# Sequence changes in a nanobody designed against an archaeal AsnC/Lrp protein

The target was an archaeal transcription regulator AsnC/Lrp ligand binding domain-containing protein.

Target sequence: MVNAYSLVSTEPGETSKVYKKIGELKGVKSVEAVAGPYDLIARIEVDSLEKLTRTLFANIRGISGVTNTTTLIVIEIK

Starting nanobody (VHH), numbered sequentially along the chain: QVQLQESGGGLVQAGGSLRLSCAASGSTSSISYMGWYRQAPGKQRELVAVIFDGVTDYADSVKGRFTISRDNAKNTVYLQMDSLRPEDTAVYYCNAVIFGPPDKNYWGQGTQVTVSS

A model of the two together, with the target as the first chain:
Amino acid sequence: MVNAYSLVSTEPGETSKVYKKIGELKGVKSVEAVAGPYDLIARIEVDSLEKLTRTLFANIRGISGVTNTTTLIVIEIK
Amino acid sequence: QVQLQESGGGLVQAGGSLRLSCAASGSTSSISYMGWYRQAPGKQRELVAVIFDGVTDYADSVKGRFTISRDNAKNTVYLQMDSLRPEDTAVYYCNAVIFGPPDKNYWGQGTQVTVSS
């Protein structure tokens, strides 16, 4: 399994709509609206690099009202 | 900034092979993802292959026939396409992603691949 977070910026007034659409995507385990430099945080869990790439760089970014994303890939610390 | 230049497209018979190259220039040491997408006429652009930190993956439609690789010394990504089919006909685009904030996507101009039956 590959885990990632997408920190999402939205157009003014679009956050609620984007929130709902992100939550409907396969591979998105949760989405939260936040205060700060980003509007939404999406947690992604998928079983392949292809699915991760499609979710992060096509599906989320393709939602009307998304202006930017910032990607954090989960790594294991030992 | 990153600039991407594709090469290697062309016309090939079904069952044949082509090798696409994508040379990256500019701020290439920060590139996190590189990959190939394709777009056939009237269709949406689709992911074909991706390489991230030495790990590779492919769309189901090309698994076993296409191989992505990267030469970090030359800042070049390759797509070896074997056992080509007419349905592989498309413009192939090289893509590079630099993780944010914010993520930046870079695209080449595309190279045409035409597979005749």

All structures and outcomes were computed, not measured, with each change judged by how a structure prediction model scored the interface.

1. The first step made V97I in the binder's CDR3, where valine lay against target F57. The change was predicted to be neutral, and the starting design remained the parent sequence. I97 reached target T53 as well as F57, and binder Y37 gained a hydrogen bond to T53. The extra methyl group apparently fitted without adding much.

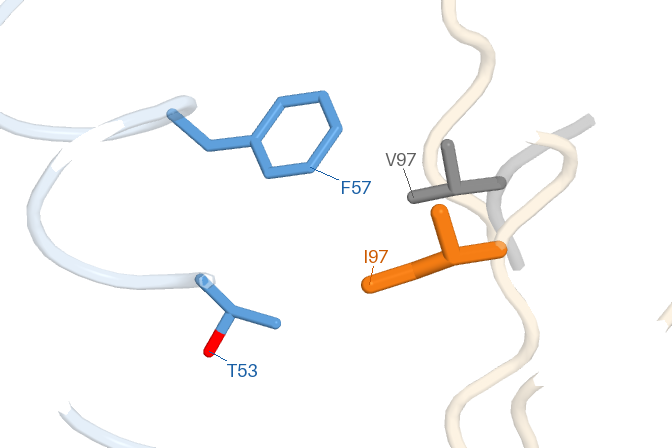
V97I with target T53 and F57, showing the old side chain in gray, the new one in orange and target residues in blue. The close-ups each come from a single predicted structure, whose polar contacts are dashed; a bond that most other predictions lack is treated as absent in the text.

2. N105E replaced a CDR3 asparagine that only grazed target F57 and R61. The modelled interface improved, and the change was carried forward. E105 formed a salt bridge with R61, and this pairing of opposite charges probably accounted for the gain.

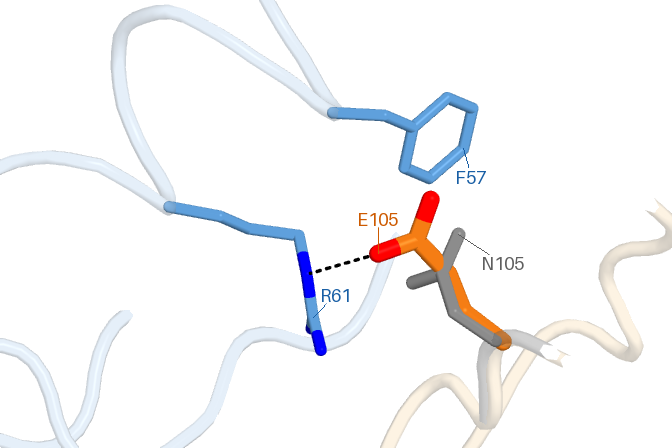
N105E with target F57 and R61.

3. F99Y added a hydroxyl to a CDR3 ring that rested on target F57, T71 and I73. The variant was far inferior by the score and was discarded. Y99 hydrogen-bonded to target T53 and exchanged F57 for L56, while binder L47, V50 and D57 each lost a contact. Accommodating a polar group in this largely nonpolar patch may have shifted the binder.

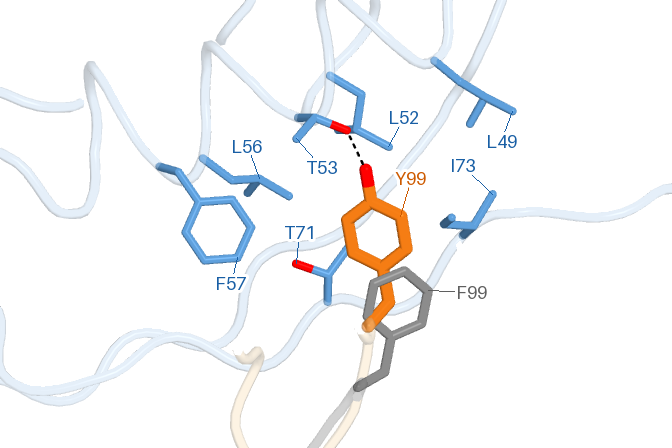
F99Y with target T53, L56, F57, T71 and I73.

4. F99W put a larger ring at the same position, against target F57, T71 and I73. It was predicted to impair binding severely and was not kept. W99 touched the same residues, so the contacts did not explain the loss, although the indole may have been too bulky to sit well.

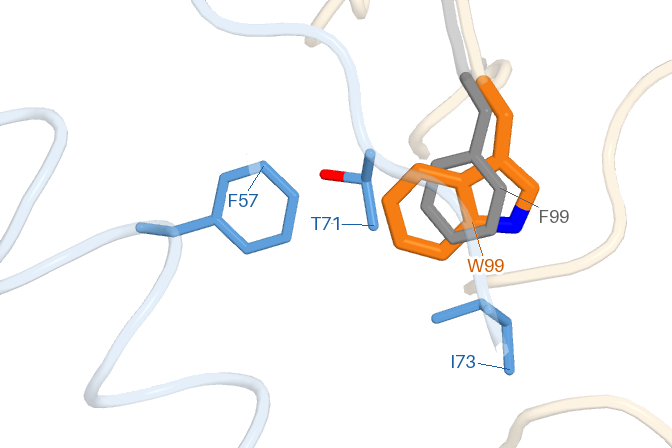
F99W with target F57, T71 and I73.

5. This step combined F52Q+P101N+D103N. In CDR2, F52 had touched target L49 and I73. In CDR3, P101 had met target T70, while D103 lay along the T69–T71 strand, hydrogen-bonding through both backbone and side chain. The predicted effect was strongly negative, and the parent sequence stood. The variant could not be placed reliably on the target. Lost nonpolar packing or weaker strand bonding was plausible, but no single change could be blamed.

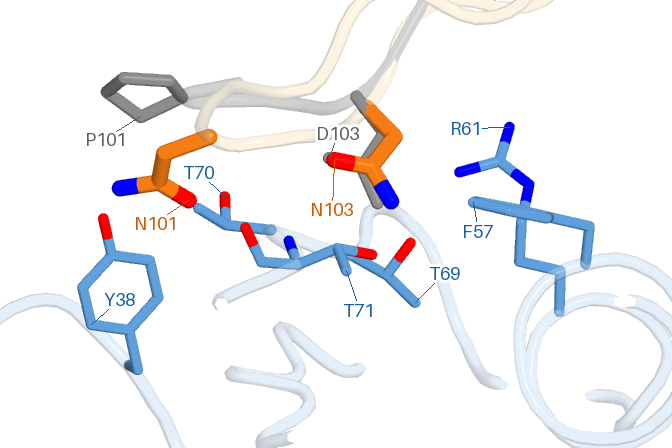
D103N and P101N overlaid on the parent pose, with target T69, T70 and T71.

6. F99A+G100S+E105Q altered three CDR3 residues: F99 on target F57, T71 and I73, G100 at the fringe of target T70, and E105 paired with target R61. The modelled interface deteriorated sharply, and the set was dropped. No dependable binding geometry emerged. Removal of the ring, of glycine's flexibility or of the charge could each have contributed.

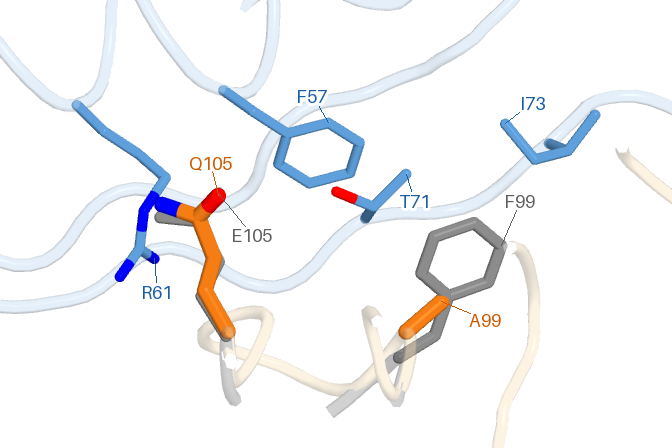
E105Q and F99A overlaid on the parent pose, with target F57, R61, T71 and I73.

7. V50W+P101S+D103T changed a CDR2 valine touching target L49, the proline on target T70 and the aspartate bonded to target T69 and T71. The combination was predicted to be highly deleterious and was rejected. Its position on the target was uncertain, so crowding by tryptophan could not be distinguished from disruption of the CDR3 contacts.

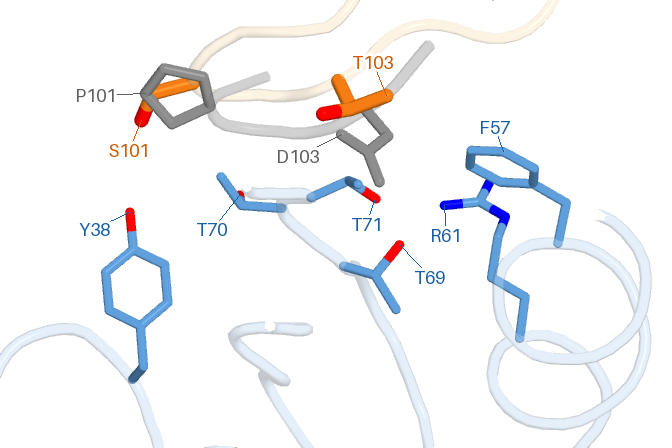
D103T and P101S overlaid on the parent pose, with target T69, T70 and T71.

8. Y33R replaced a CDR1 tyrosine that leaned on target T53. By the score, the variant was greatly inferior to the parent sequence, which was retained. R33 hydrogen-bonded to T53, and binder D103 and E105 gained contact with target F57. These additions probably did not offset the cost of placing a charge beside a largely nonpolar surface.

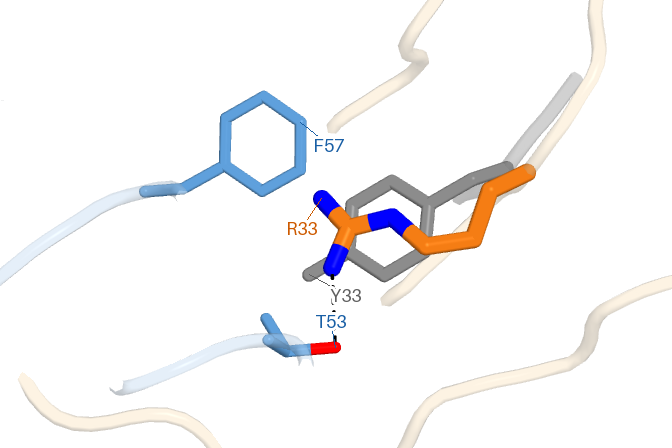
Y33R with target T53 and F57.

9. V50I enlarged the CDR2 valine that sat against target L49. The predicted effect was negative, and valine was kept. I50 touched target E50 and T53 in addition to L49, but the wider contact may have reflected crowding against the helix.

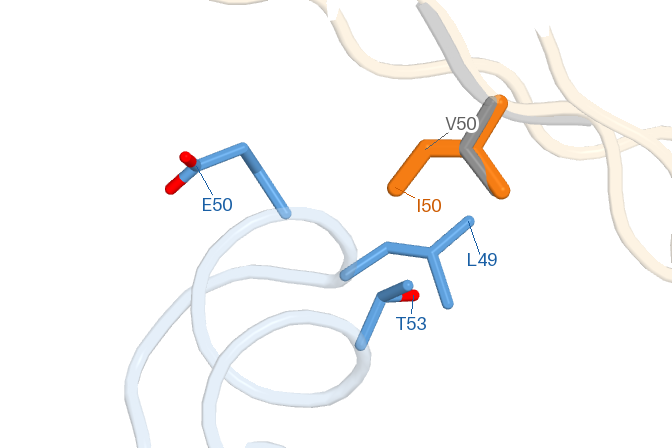
V50I with target L49, E50 and T53.

10. Y58T shortened a CDR2 residue that only brushed target E50. The change was predicted to improve binding and entered the parent sequence. T58 remained just as peripheral, but binder V55 now met target L49. The benefit was probably indirect, perhaps through a small adjustment of CDR2.

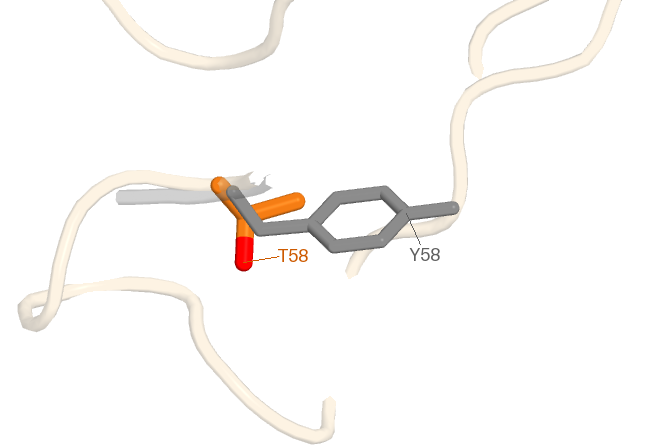
Y58T, with no target residue near enough to be drawn.

11. F52Y added a hydroxyl to the CDR2 ring lying on target L49. The modelled interface neither improved nor deteriorated, and the parent sequence stayed as it was. Y52 kept the L49 contact, suggesting that the ring did the work and the hydroxyl was merely tolerated.

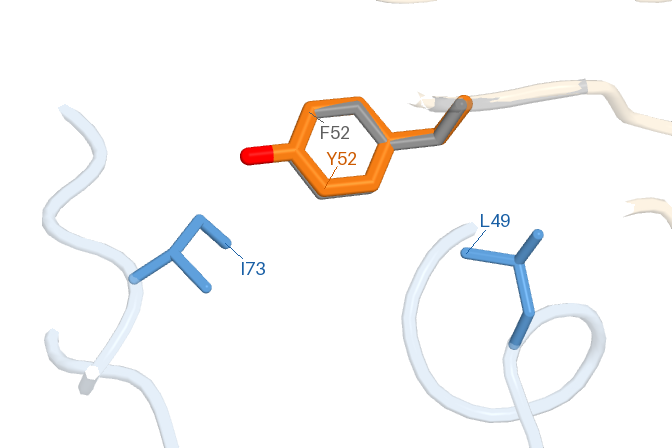
F52Y with target L49 and I73.

12. F52Y+P101S+E105D changed the binder residues that met target L49, T70 and R61, respectively. Predicted binding was greatly impaired, and the set was discarded. The model found no reliable arrangement for the complex. Because F52Y alone had been neutral, the likelier causes were the loss of proline's rigidity, the shorter reach of aspartate toward R61, or both.

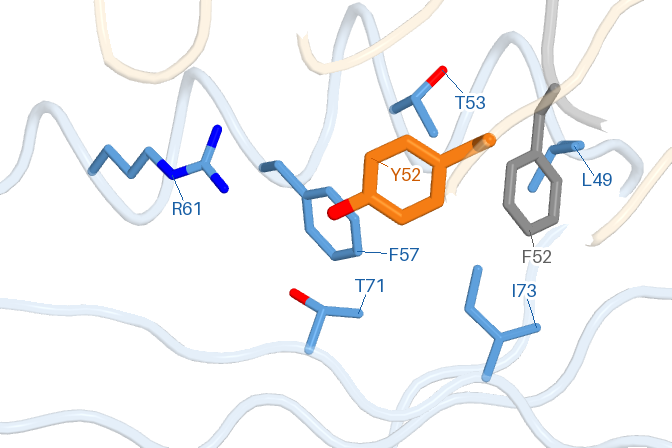
F52Y with surrounding target residues, including L49, T53, F57 and I73.

13. In F52Y+V97I+F99L, the outgoing F52 had touched target L49, V97 had touched target F57, and F99 had spanned target F57, T71 and I73. The variant was superior by the score and became the parent sequence. Y52 and I97 kept their partners, L99 held F57 and T71 but not I73, and binder Y33 lost contact with target T53. F52Y and V97I had each been neutral earlier, hinting that the smaller, nonpolar leucine fitted better. F99L was not tested alone, however, and the changes may have acted together.

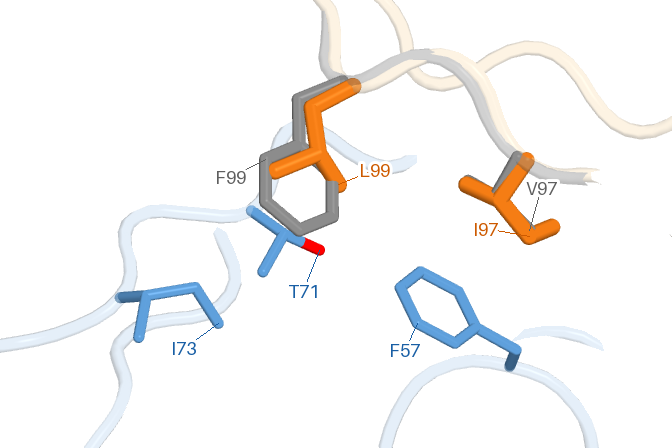
F99L and V97I with target F57, T71 and I73.

14. Y33I replaced the CDR1 tyrosine, which by now rested on target F57. The change was predicted to be neutral and was not adopted. I33 preserved that contact, binder Y52 and D103 reached target I73 and F57, respectively, and binder D57 hydrogen-bonded to target S48. Taken with Y33R, this suggested that nonpolar surface mattered more here than an aromatic ring.

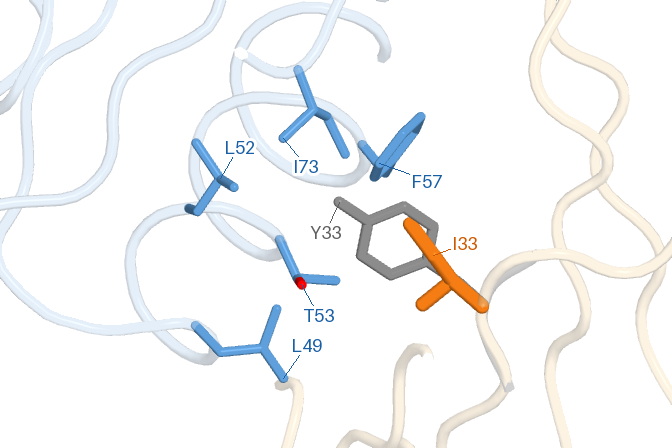
Y33I with target L49, L52, T53, F57 and I73.

15. A59N lengthened a CDR2 residue that scarcely reached target E50. There was no appreciable predicted effect, so alanine stayed. N59 lay against E50, but contact between polar side chains at the rim probably offered little over their exposure to water.

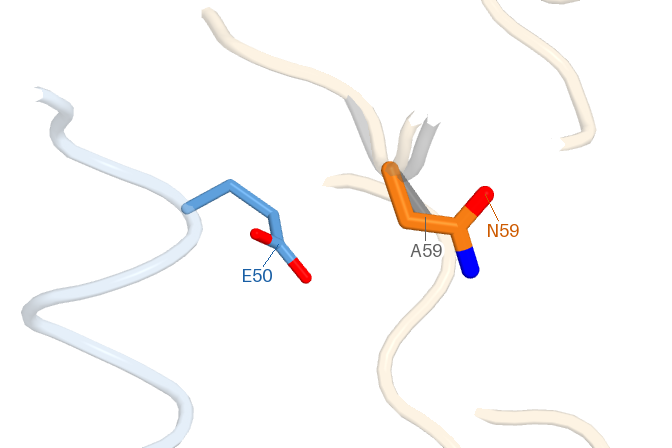
A59N with target E50.

16. The next step made D57R+T58V+G100S. D57 in CDR2 had lain against target L49 and E50 and hydrogen-bonded to their backbone, whereas T58 and G100 had only marginal contact with target E50 and T70. The set was predicted to be strongly deleterious and was dropped. No trustworthy pose was obtained. Charge reversal at binder position 57 was a plausible cause, although this step did not isolate it.

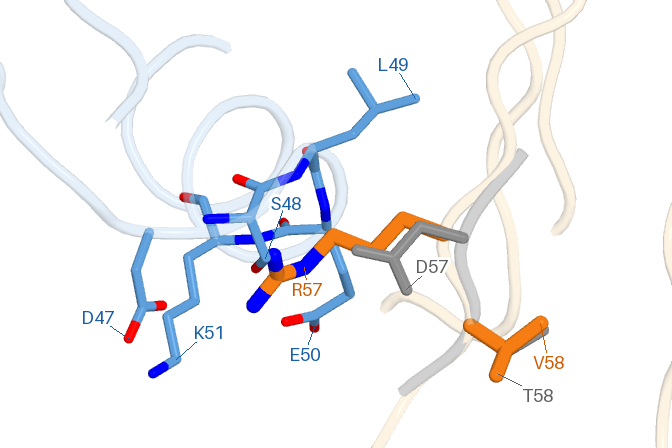
D57R and T58V overlaid on the parent pose, with target D47, S48, L49, E50 and K51.

17. D57Y changed only the aspartate bonded to the backbone of target L49 and E50. The modelled interface deteriorated greatly, and aspartate was retained. Y57 touched target S48 and L49 but made neither hydrogen bond. Binder L47, V50 and V55 lost contacts, while Y33 and Y52 gained some. A compact carboxylate probably suited the exposed backbone amides at the start of the target helix in a way that a bulky ring could not.

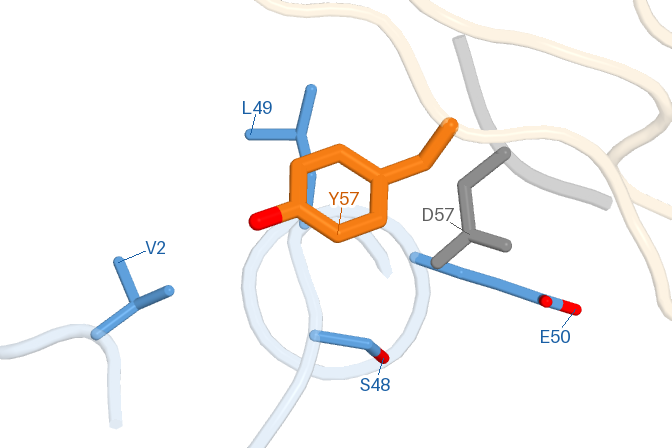
D57Y with target V2, S48, L49 and E50.

18. Y52W enlarged the CDR2 ring that contacted target L49. It was predicted to impair binding and was not carried forward. W52 also reached target F57 and I73 and hydrogen-bonded to T53, while binder Y33 moved from F57 to T53. The indole may have displaced its neighbour from a site that phenylalanine or tyrosine filled adequately.

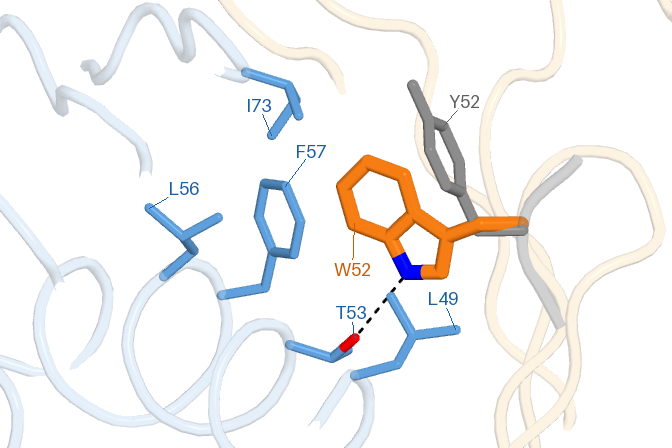
Y52W with target L49, T53, L56, F57 and I73.

The best design came from step 13 and carried F52Y+Y58T+V97I+F99L+N105E. It was far superior to the starting nanobody by the score, and its interface was predicted with confidence.

Final sequence: QVQLQESGGGLVQAGGSLRLSCAASGSTSSISYMGWYRQAPGKQRELVAVIYDGVTDTADSVKGRFTISRDNAKNTVYLQMDSLRPEDTAVYYCNAIILGPPDKEYWGQGTQVTVSS

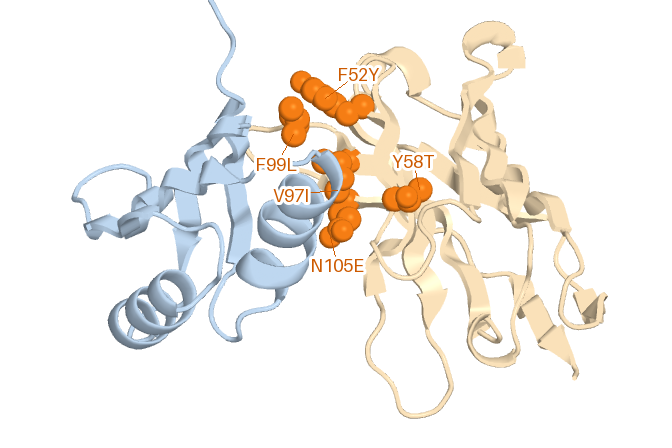
The final complex, with the target in pale blue, the binder in pale orange and side chains that differ from the start as orange spheres.

The predictions favored a binder that covered the target's nonpolar surface with side chains of moderate size. Binder V50, Y52 and V55 gathered on target L49, with framework L47 along the same helix, while binder Y33, I97 and L99 covered target F57. Valine was preferred to isoleucine at binder position 50. Position 52 accepted phenylalanine or tyrosine, 33 tyrosine or isoleucine, and 97 valine or isoleucine. Position 99 suited phenylalanine or, in the final combination, leucine, and threonine outperformed tyrosine at the peripheral position 58.

Three acidic binder residues anchored the favored model: D57 on the backbone of target L49 and E50, D103 along the target T69–T71 strand, and E105 opposite target R61. The case for keeping D103 and the nearby P101 was less direct, since they were changed only in combinations. The predictions argued against tryptophan at binder position 52 or 99, tyrosine at 57 or 99, and arginine at 33. Additional contacts from a larger side chain did not by themselves signal better predicted binding.